The starting design was a 72-residue minibinder whose three helices lay against a largely helical face of UPF0058 protein MTH_224, from Methanothermobacter thermautotrophicus.

Target: MYKDEMIQLHQFLVYVLKYLENGYDIKDECEEYFSLNISPHHIHRTKAEHKYAIFVLSSAISEILARKEGNNLPPNVVNGLSELARRSRKEVVKMEARLEAK

Starting design: QNRFEEAMERAKEFGDGKLSISEIKIAESEVLDLVVKVFKDDDDGYADESINLMQELIRAIMSVIIKAKANQ

Predicted starting complex, target first:
């Protein structure tokens, strides 16, 4: 099941977020992720959708760490994860358009 | 599917803060390997970038958690 590792990574990042909620106000950084309504238990979602959710969530976590813990992360990591999320969104949109054209 | 459930249980223990520092370091190694497995076969031309950025993020997360636990 080639998708299992993607879902495992997605779930791990959700638990990182749970850990961070105990000590931090994270609402602003996570608004985009929650708006996707893509969760690790949505096993019917595609690999591309889970990848998109992973990068949105990873970008949010990187922003939380950069703000709350000082300079643990270089700005290029924060910006790079945001760019990967943007590219992944384009992949999801392209796949949806392809399915509708059929 | 028992493998999937075992991975989820281990991640839950991490999120609940139940792991020792040595267990956190083992979990870090496992997640760094997982990142490679997830992205190494991407055909979009960004596999190396995805792995590098995600692994830097994972190392930063674990560093924060280890530091916090060492101060308890």
């Amino acid at each position: 099941m080639y998708k299992d590792e993607m879902i495992q990574l997605h779930q791990f990042l959700v638990y990182v977020l749970k850990y961070l909620e105990n000590g931090y106000d994270i609402k602003d950084e996570c608004e985009e992720y929650f708006s996707l309504n893509i969760s690790p238990h949505h096993i019917h979602r595609t690999k591309a959708e889970h990848k998109y959710a992973i990068f949105v969530l990873s970008s949010a976590i990187s922003e939380i760490l950069a703000r709350k813990e000082g300079n643990n992360l270089p700005p290029n990591v924060v910006n790079g994860l945001s760019e990967l999320a943007r590219r992944s969104r384009k992949e999801v949109v392209k796949m949806e358009a392809r399915l509708e054209a059929k | 599917q028992n493998r999937f459930e075992e991975a989820m249980e281990r991640a839950k223990e991490f999120g609940d803060g139940k792991l020792s520092i040595s267990e956190i370091k083992i979990a870090e190694s496992e997640v760094l390997d997982l990142v490679v497995k997830v992205f190494k076969d991407d055909d979009d031309g960004y596999a190396d970038e995805s792995i590098n950025l995600m692994q830097e993020l994972i190392r930063a997360i674990m560093s924060v958690i280890i530091k916090a636990k060492a101060n308890q």

Binder helix 1 ran past target Q8 and Y15, helix 2 covered target L9, and helix 3 met a nonpolar surface including target F55, V77 and L81. The loop before helix 3 faced the target's charged K51, R87 and E91. None of these binders was made or assayed; all structures and outcomes were predictions. Every change was to the binder, applied to the best design so far, the baseline.

## Round 1

The changes were D to Y at position 41, D to S at 44 and E to S at 56. D41 had no stable partner, D44 paired with target K51 near E91, and E56 touched target V77. The set was predicted to be neutral and was dropped. Y41 reached target Y2, while S44 shed both a salt bridge and a repulsion, which perhaps cancelled.

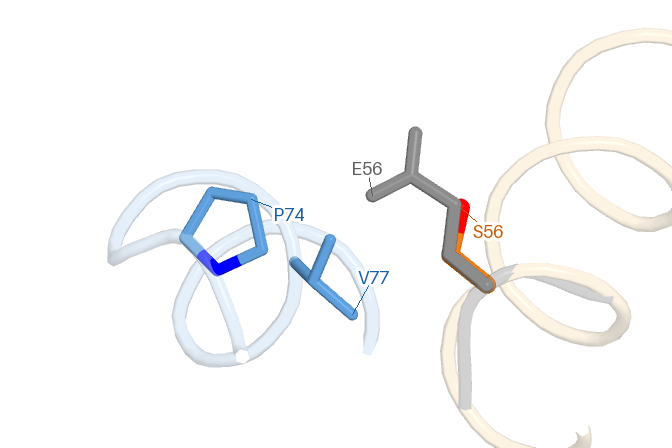
E to S at position 56 beside target P74 and V77, with the old side chain gray, the new orange and target residues blue. Throughout, dashed lines are the polar contacts of just the one model drawn; some don't hold up in repeat predictions, and the text doesn't count them.

## Round 2

D to N at position 16, Y to D at 46 and I to V at 58 altered contacts with target K18, R87 and F12, respectively. The variant ranked slightly worse. D46 formed a salt bridge with target R87, but losing the bridge to K18 and some packing on F12 may have outweighed it.

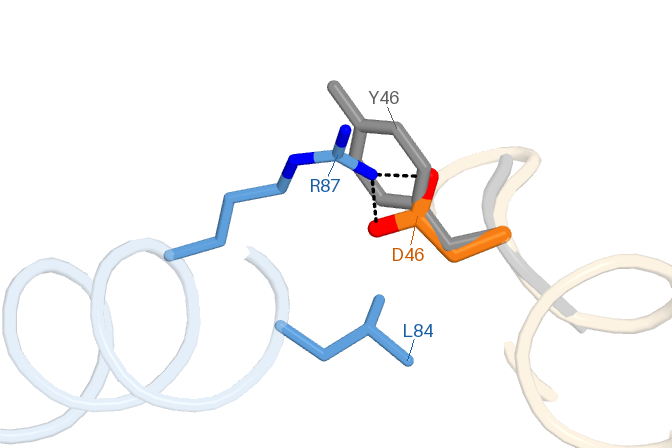
Y to D at position 46, with target L84 and R87.

## Round 3

Next came D to E at position 16, K to H at 37 and E to S at 56. The old residues respectively paired with target K18, grazed E5 and touched V77. Predicted affinity hardly moved, so the baseline stayed. H37 hydrogen-bonded to target E5, possibly offsetting the salt bridge lost at position 16.

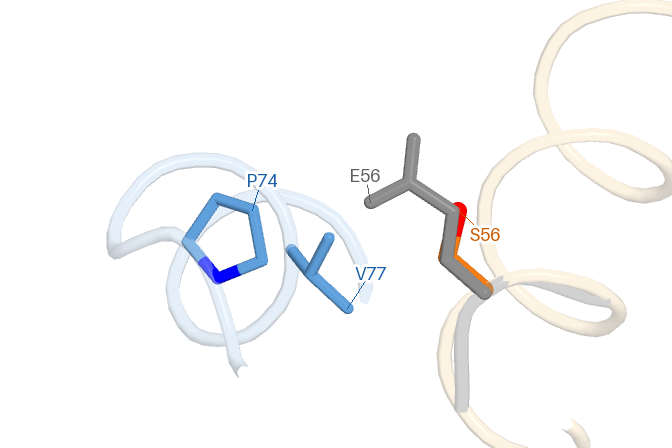
E to S at position 56, with target P74 and V77.

## Round 4

K to P at position 12, D to Q at 42 and Y to Q at 46 replaced partners of target Y15, K51 and R87. The design underperformed in silico. Q42 hydrogen-bonded to target K51, but both salt bridges to that lysine vanished, and P12 and Q46 made little contact. Proline may also have strained helix 1.

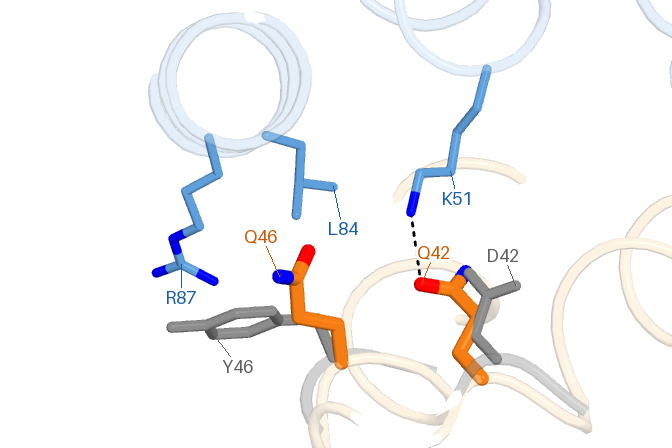
Y to Q at position 46 and D to Q at 42, with target K51, L84 and R87.

## Round 5

V to T at position 35, Y to D at 46 and I to V at 65 changed residues resting on target L9, R87 and Y19. The result ranked better and became the baseline. T35 and V65 kept their partners, and D46 formed a salt bridge with target R87. Since D46 also appeared in round 2, that bridge was not clearly the cause.

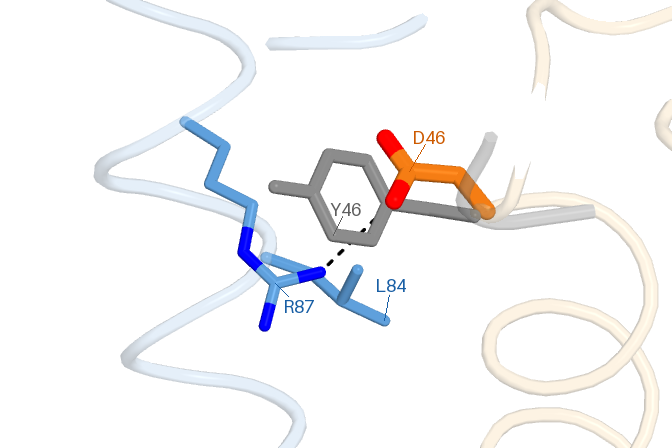
Y to D at position 46, beside target L84 and R87.

## Round 6

This round combined D to Y at position 41, D to S at 44 and D to Y at 46. Only D46 had a steady partner, target R87. The set was predicted to be beneficial and was carried forward. Y46 lay against target L84, R87 and E91, hydrogen-bonding to the last. Y41 and S44 made little or no contact, though removing acids near target E91 may have helped.

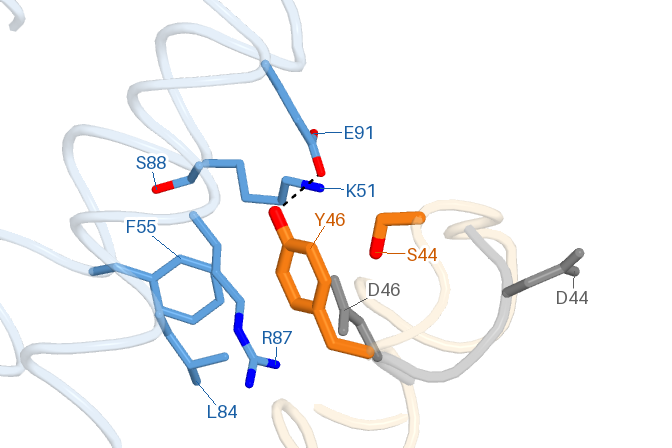
D to Y at position 46 and D to S at 44, with target K51, L84, R87 and E91.

## Round 7

The changes were M to T at position 8, Y to Q at 46 and L to V at 53. M8 had touched target Q8 and Q11, Y46 the patch around target R87, and L53 target V77, G80, L81 and L84. Predicted affinity was far lower. The binder could not be placed reliably, so its contacts were unknown; shrinking three interface residues at once plausibly removed too much packing.

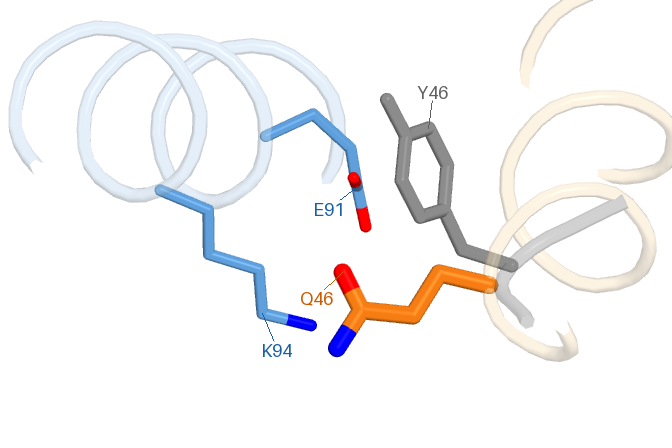
Y to Q at position 46, with the old binder laid onto the new pose and target E91 and K94 drawn.

## Round 8

M to S at position 8, A to V at 11 and A to Q at 68 came together. M8 had met target Q8 and Q11, A11 target Y15, and A68 had grazed target Y19. This was expected to be a weaker binder. V11 added target F12, and Q68 hydrogen-bonded to target Y19 and Y24, but S8 lost contact, suggesting that methionine's reach mattered.

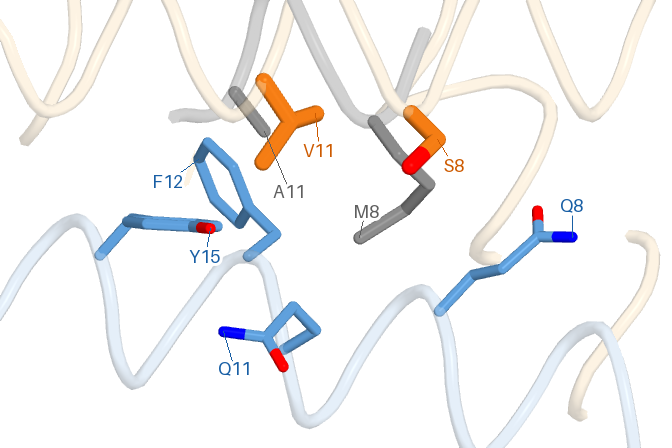
A to V at position 11 and M to S at 8, with target Q8, Q11, F12 and Y15.

## Round 9

M to Q at position 8 joined L to F at 34 and S to H at 44. M8 had touched target Q8 and Q11, L34 target E5, Q8 and L9, and S44 very little. The variant ranked worse. H44 met target E91, but the new glutamine only brushed the target and F34 missed target L9, so poorer nonpolar packing was a possible cause.

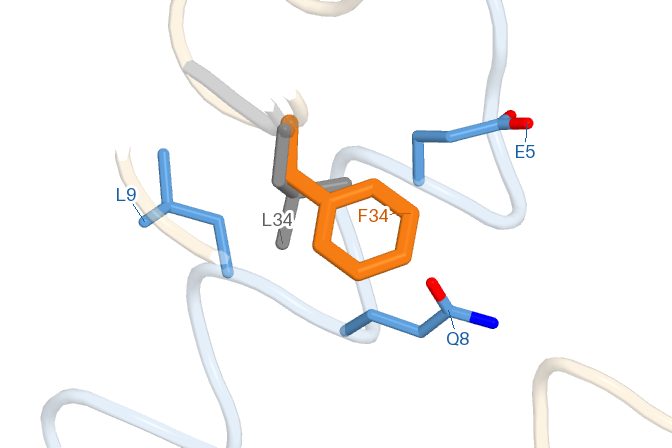
L to F at position 34, with target E5, Q8 and L9.

## Round 10

The changes were K to V at position 12, F to Q at 14 and L to M at 53. K12 had rested on target Y15, F14 on target F12 and V16, and L53 around target L81. The design underperformed badly in silico. M53 kept leucine's partners and V12 reached target Y19 and N22, but Q14 lost contact. Removing the aromatic ring may have unseated helix 1.

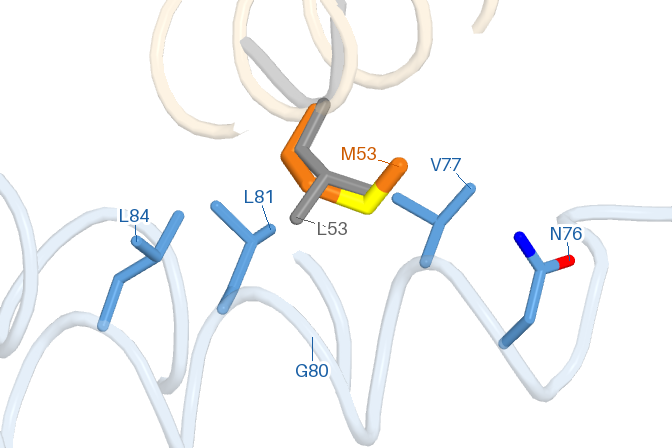
L to M at position 53, with target V77, G80, L81 and L84.

## Round 11

L to T at position 34, K to D at 37 and E to I at 56 altered two residues near target E5 and one on target V77. The effect was predicted to be neutral, leaving the baseline in place. I56 kept its partner. T34 hydrogen-bonded to target Q8, perhaps balancing repulsion between D37 and target E5.

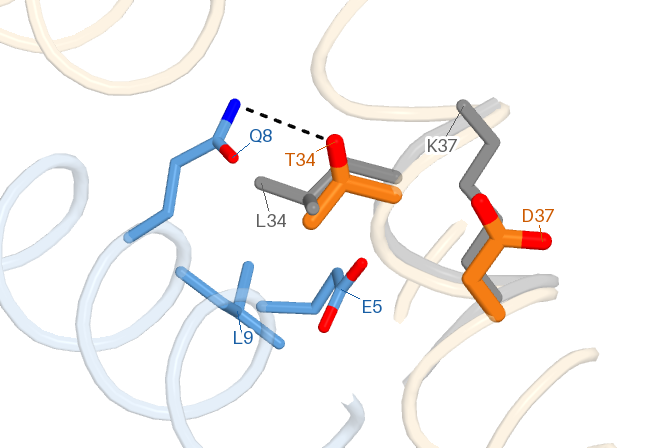
L to T at position 34 and K to D at 37, with target E5, Q8 and L9.

## Round 12

E to D at position 5, E to S at 56 and I to V at 58 followed. Binder E5 had no stable partner, E56 touched target V77, and I58 grazed target F12. The variant ranked about level and was not kept, probably because all three replacements behaved much as the originals had.

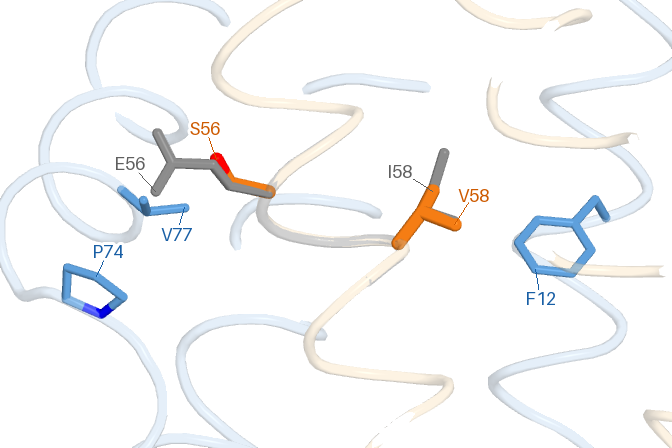
E to S at position 56 and I to V at 58, with target F12, P74 and V77.

## Round 13

E to D at position 5 came with T to V at 35 and V to A at 65. Binder E5 was unengaged, T35 grazed target L9, and V65 touched target Y19. Predicted affinity was slightly higher, and this became the baseline. D5 stayed free, V35 packed against target L9, and A65 still met target Y19. The smaller alanine may have let helix 1 approach that tyrosine, which now touched F14 and shared a backbone hydrogen bond with G15.

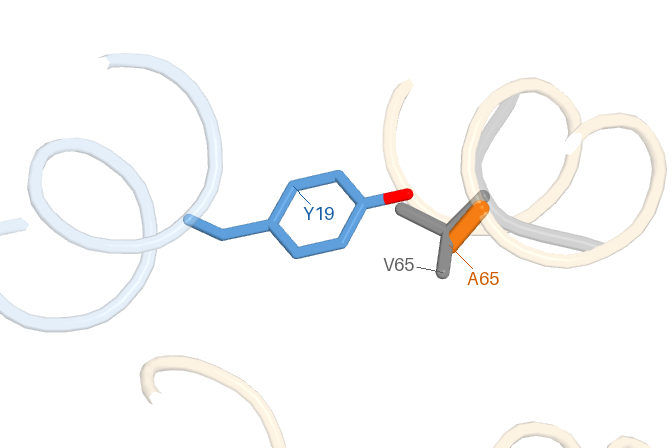
V to A at position 65, with target Y19.

## Round 14

G to A at position 15, Y to D at 46 and L to S at 53 affected the backbone bond to target Y19 and the packing around target R87 and L81. The design ranked slightly worse. A15 touched target Y15, D46 paired with target R87 but approached the like-charged E91, and S53 retained only target L81. New contacts elsewhere, including a hydrogen bond from S44 to target K51, may have softened the loss.

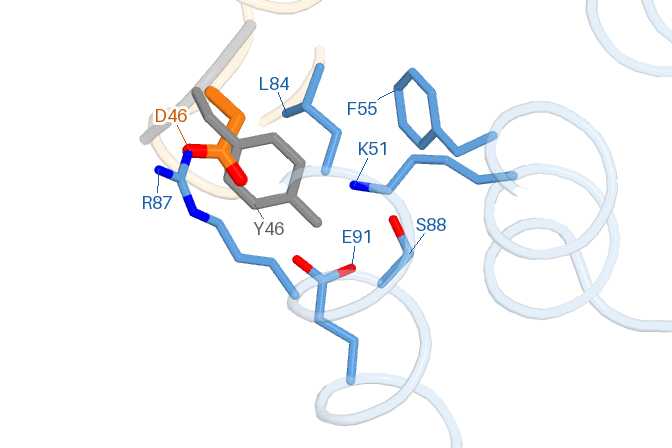
Y to D at position 46, with target L84, R87 and E91 among the residues drawn.

## Round 15

The changes were G to K at position 15, L to S at 34 and K to Q at 67. G15 had bonded to target Y19, L34 had covered target E5, Q8 and L9, and K67 had grazed target G70. The set was predicted to be neutral and was left behind. K15 lay along target Y15 and K18, possibly compensating as S34 and Q67 withdrew.

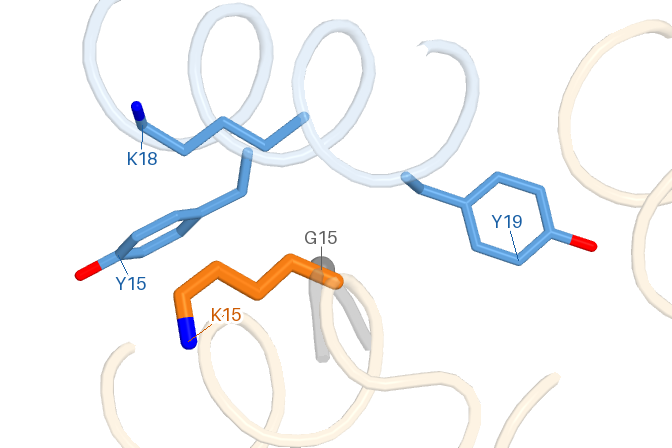
G to K at position 15, with target Y15, K18 and Y19.

## Round 16

A to G at position 11, E to K at 56 and A to I at 65 replaced partners of target Y15, V77 and Y19. This was expected to be a far weaker binder. K56 and I65 kept their partners, but G11 scarcely reached target Y15, and F14 and G15 lost target Y19. Glycine may have loosened helix 1 while isoleucine crowded it away.

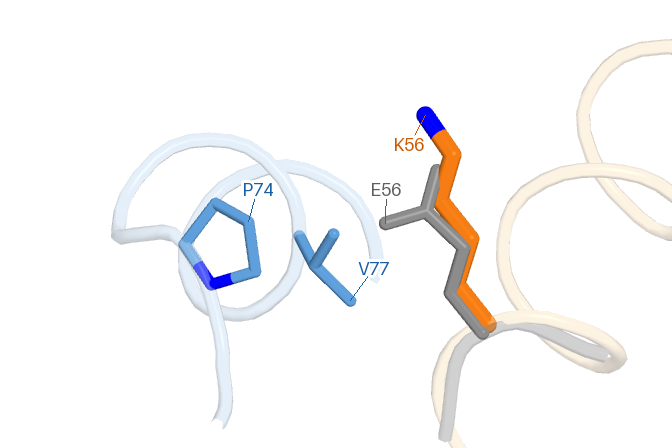
E to K at position 56, with target P74 and V77.

## What the predictions favored

The best design came from round 13: QNRFDEAMERAKEFGDGKLSISEIKIAESEVLDLVVKVFKYDDSGYADESINLMQELIRAIMSVAIKAKANQ

It ranked far better than the start and had a confidently modelled interface. Its net changes were E to D at position 5, D to Y at 41, D to S at 44 and I to A at 65.

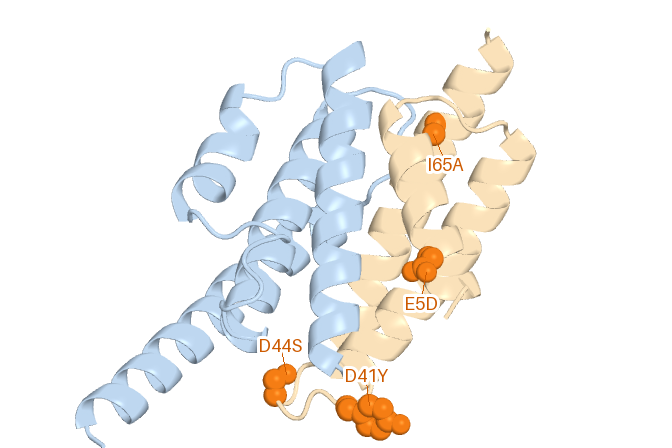
The final complex, with the target pale blue, the binder pale orange and side chains that differ from the start as orange spheres.

Changes always came in groups, so single-position preferences remained inferences. The modelled core was nonpolar: binder V35 and V38 covered target L9, F39 and M54 met target F55, L53 and L57 met target L81, and binder I61 and M62 met target V16 and F12. Most of these were never varied.

Around that core, the predictions favored a long methionine at binder position 8, alanine at 11, an aromatic ring at 14 and a small residue at 65 beside target Y19. In the loop they favored tyrosine at 46 with a small, uncharged residue at 44, while D42 and nearby E49 paired with target K51 and R87. Position 34 tolerated small polar residues, and 56 accepted serine or isoleucine. The predictions argued against combinations that replaced binder M8, F14 or L53, put glycine at 11 or proline at 12, or left target K51 without an acidic partner.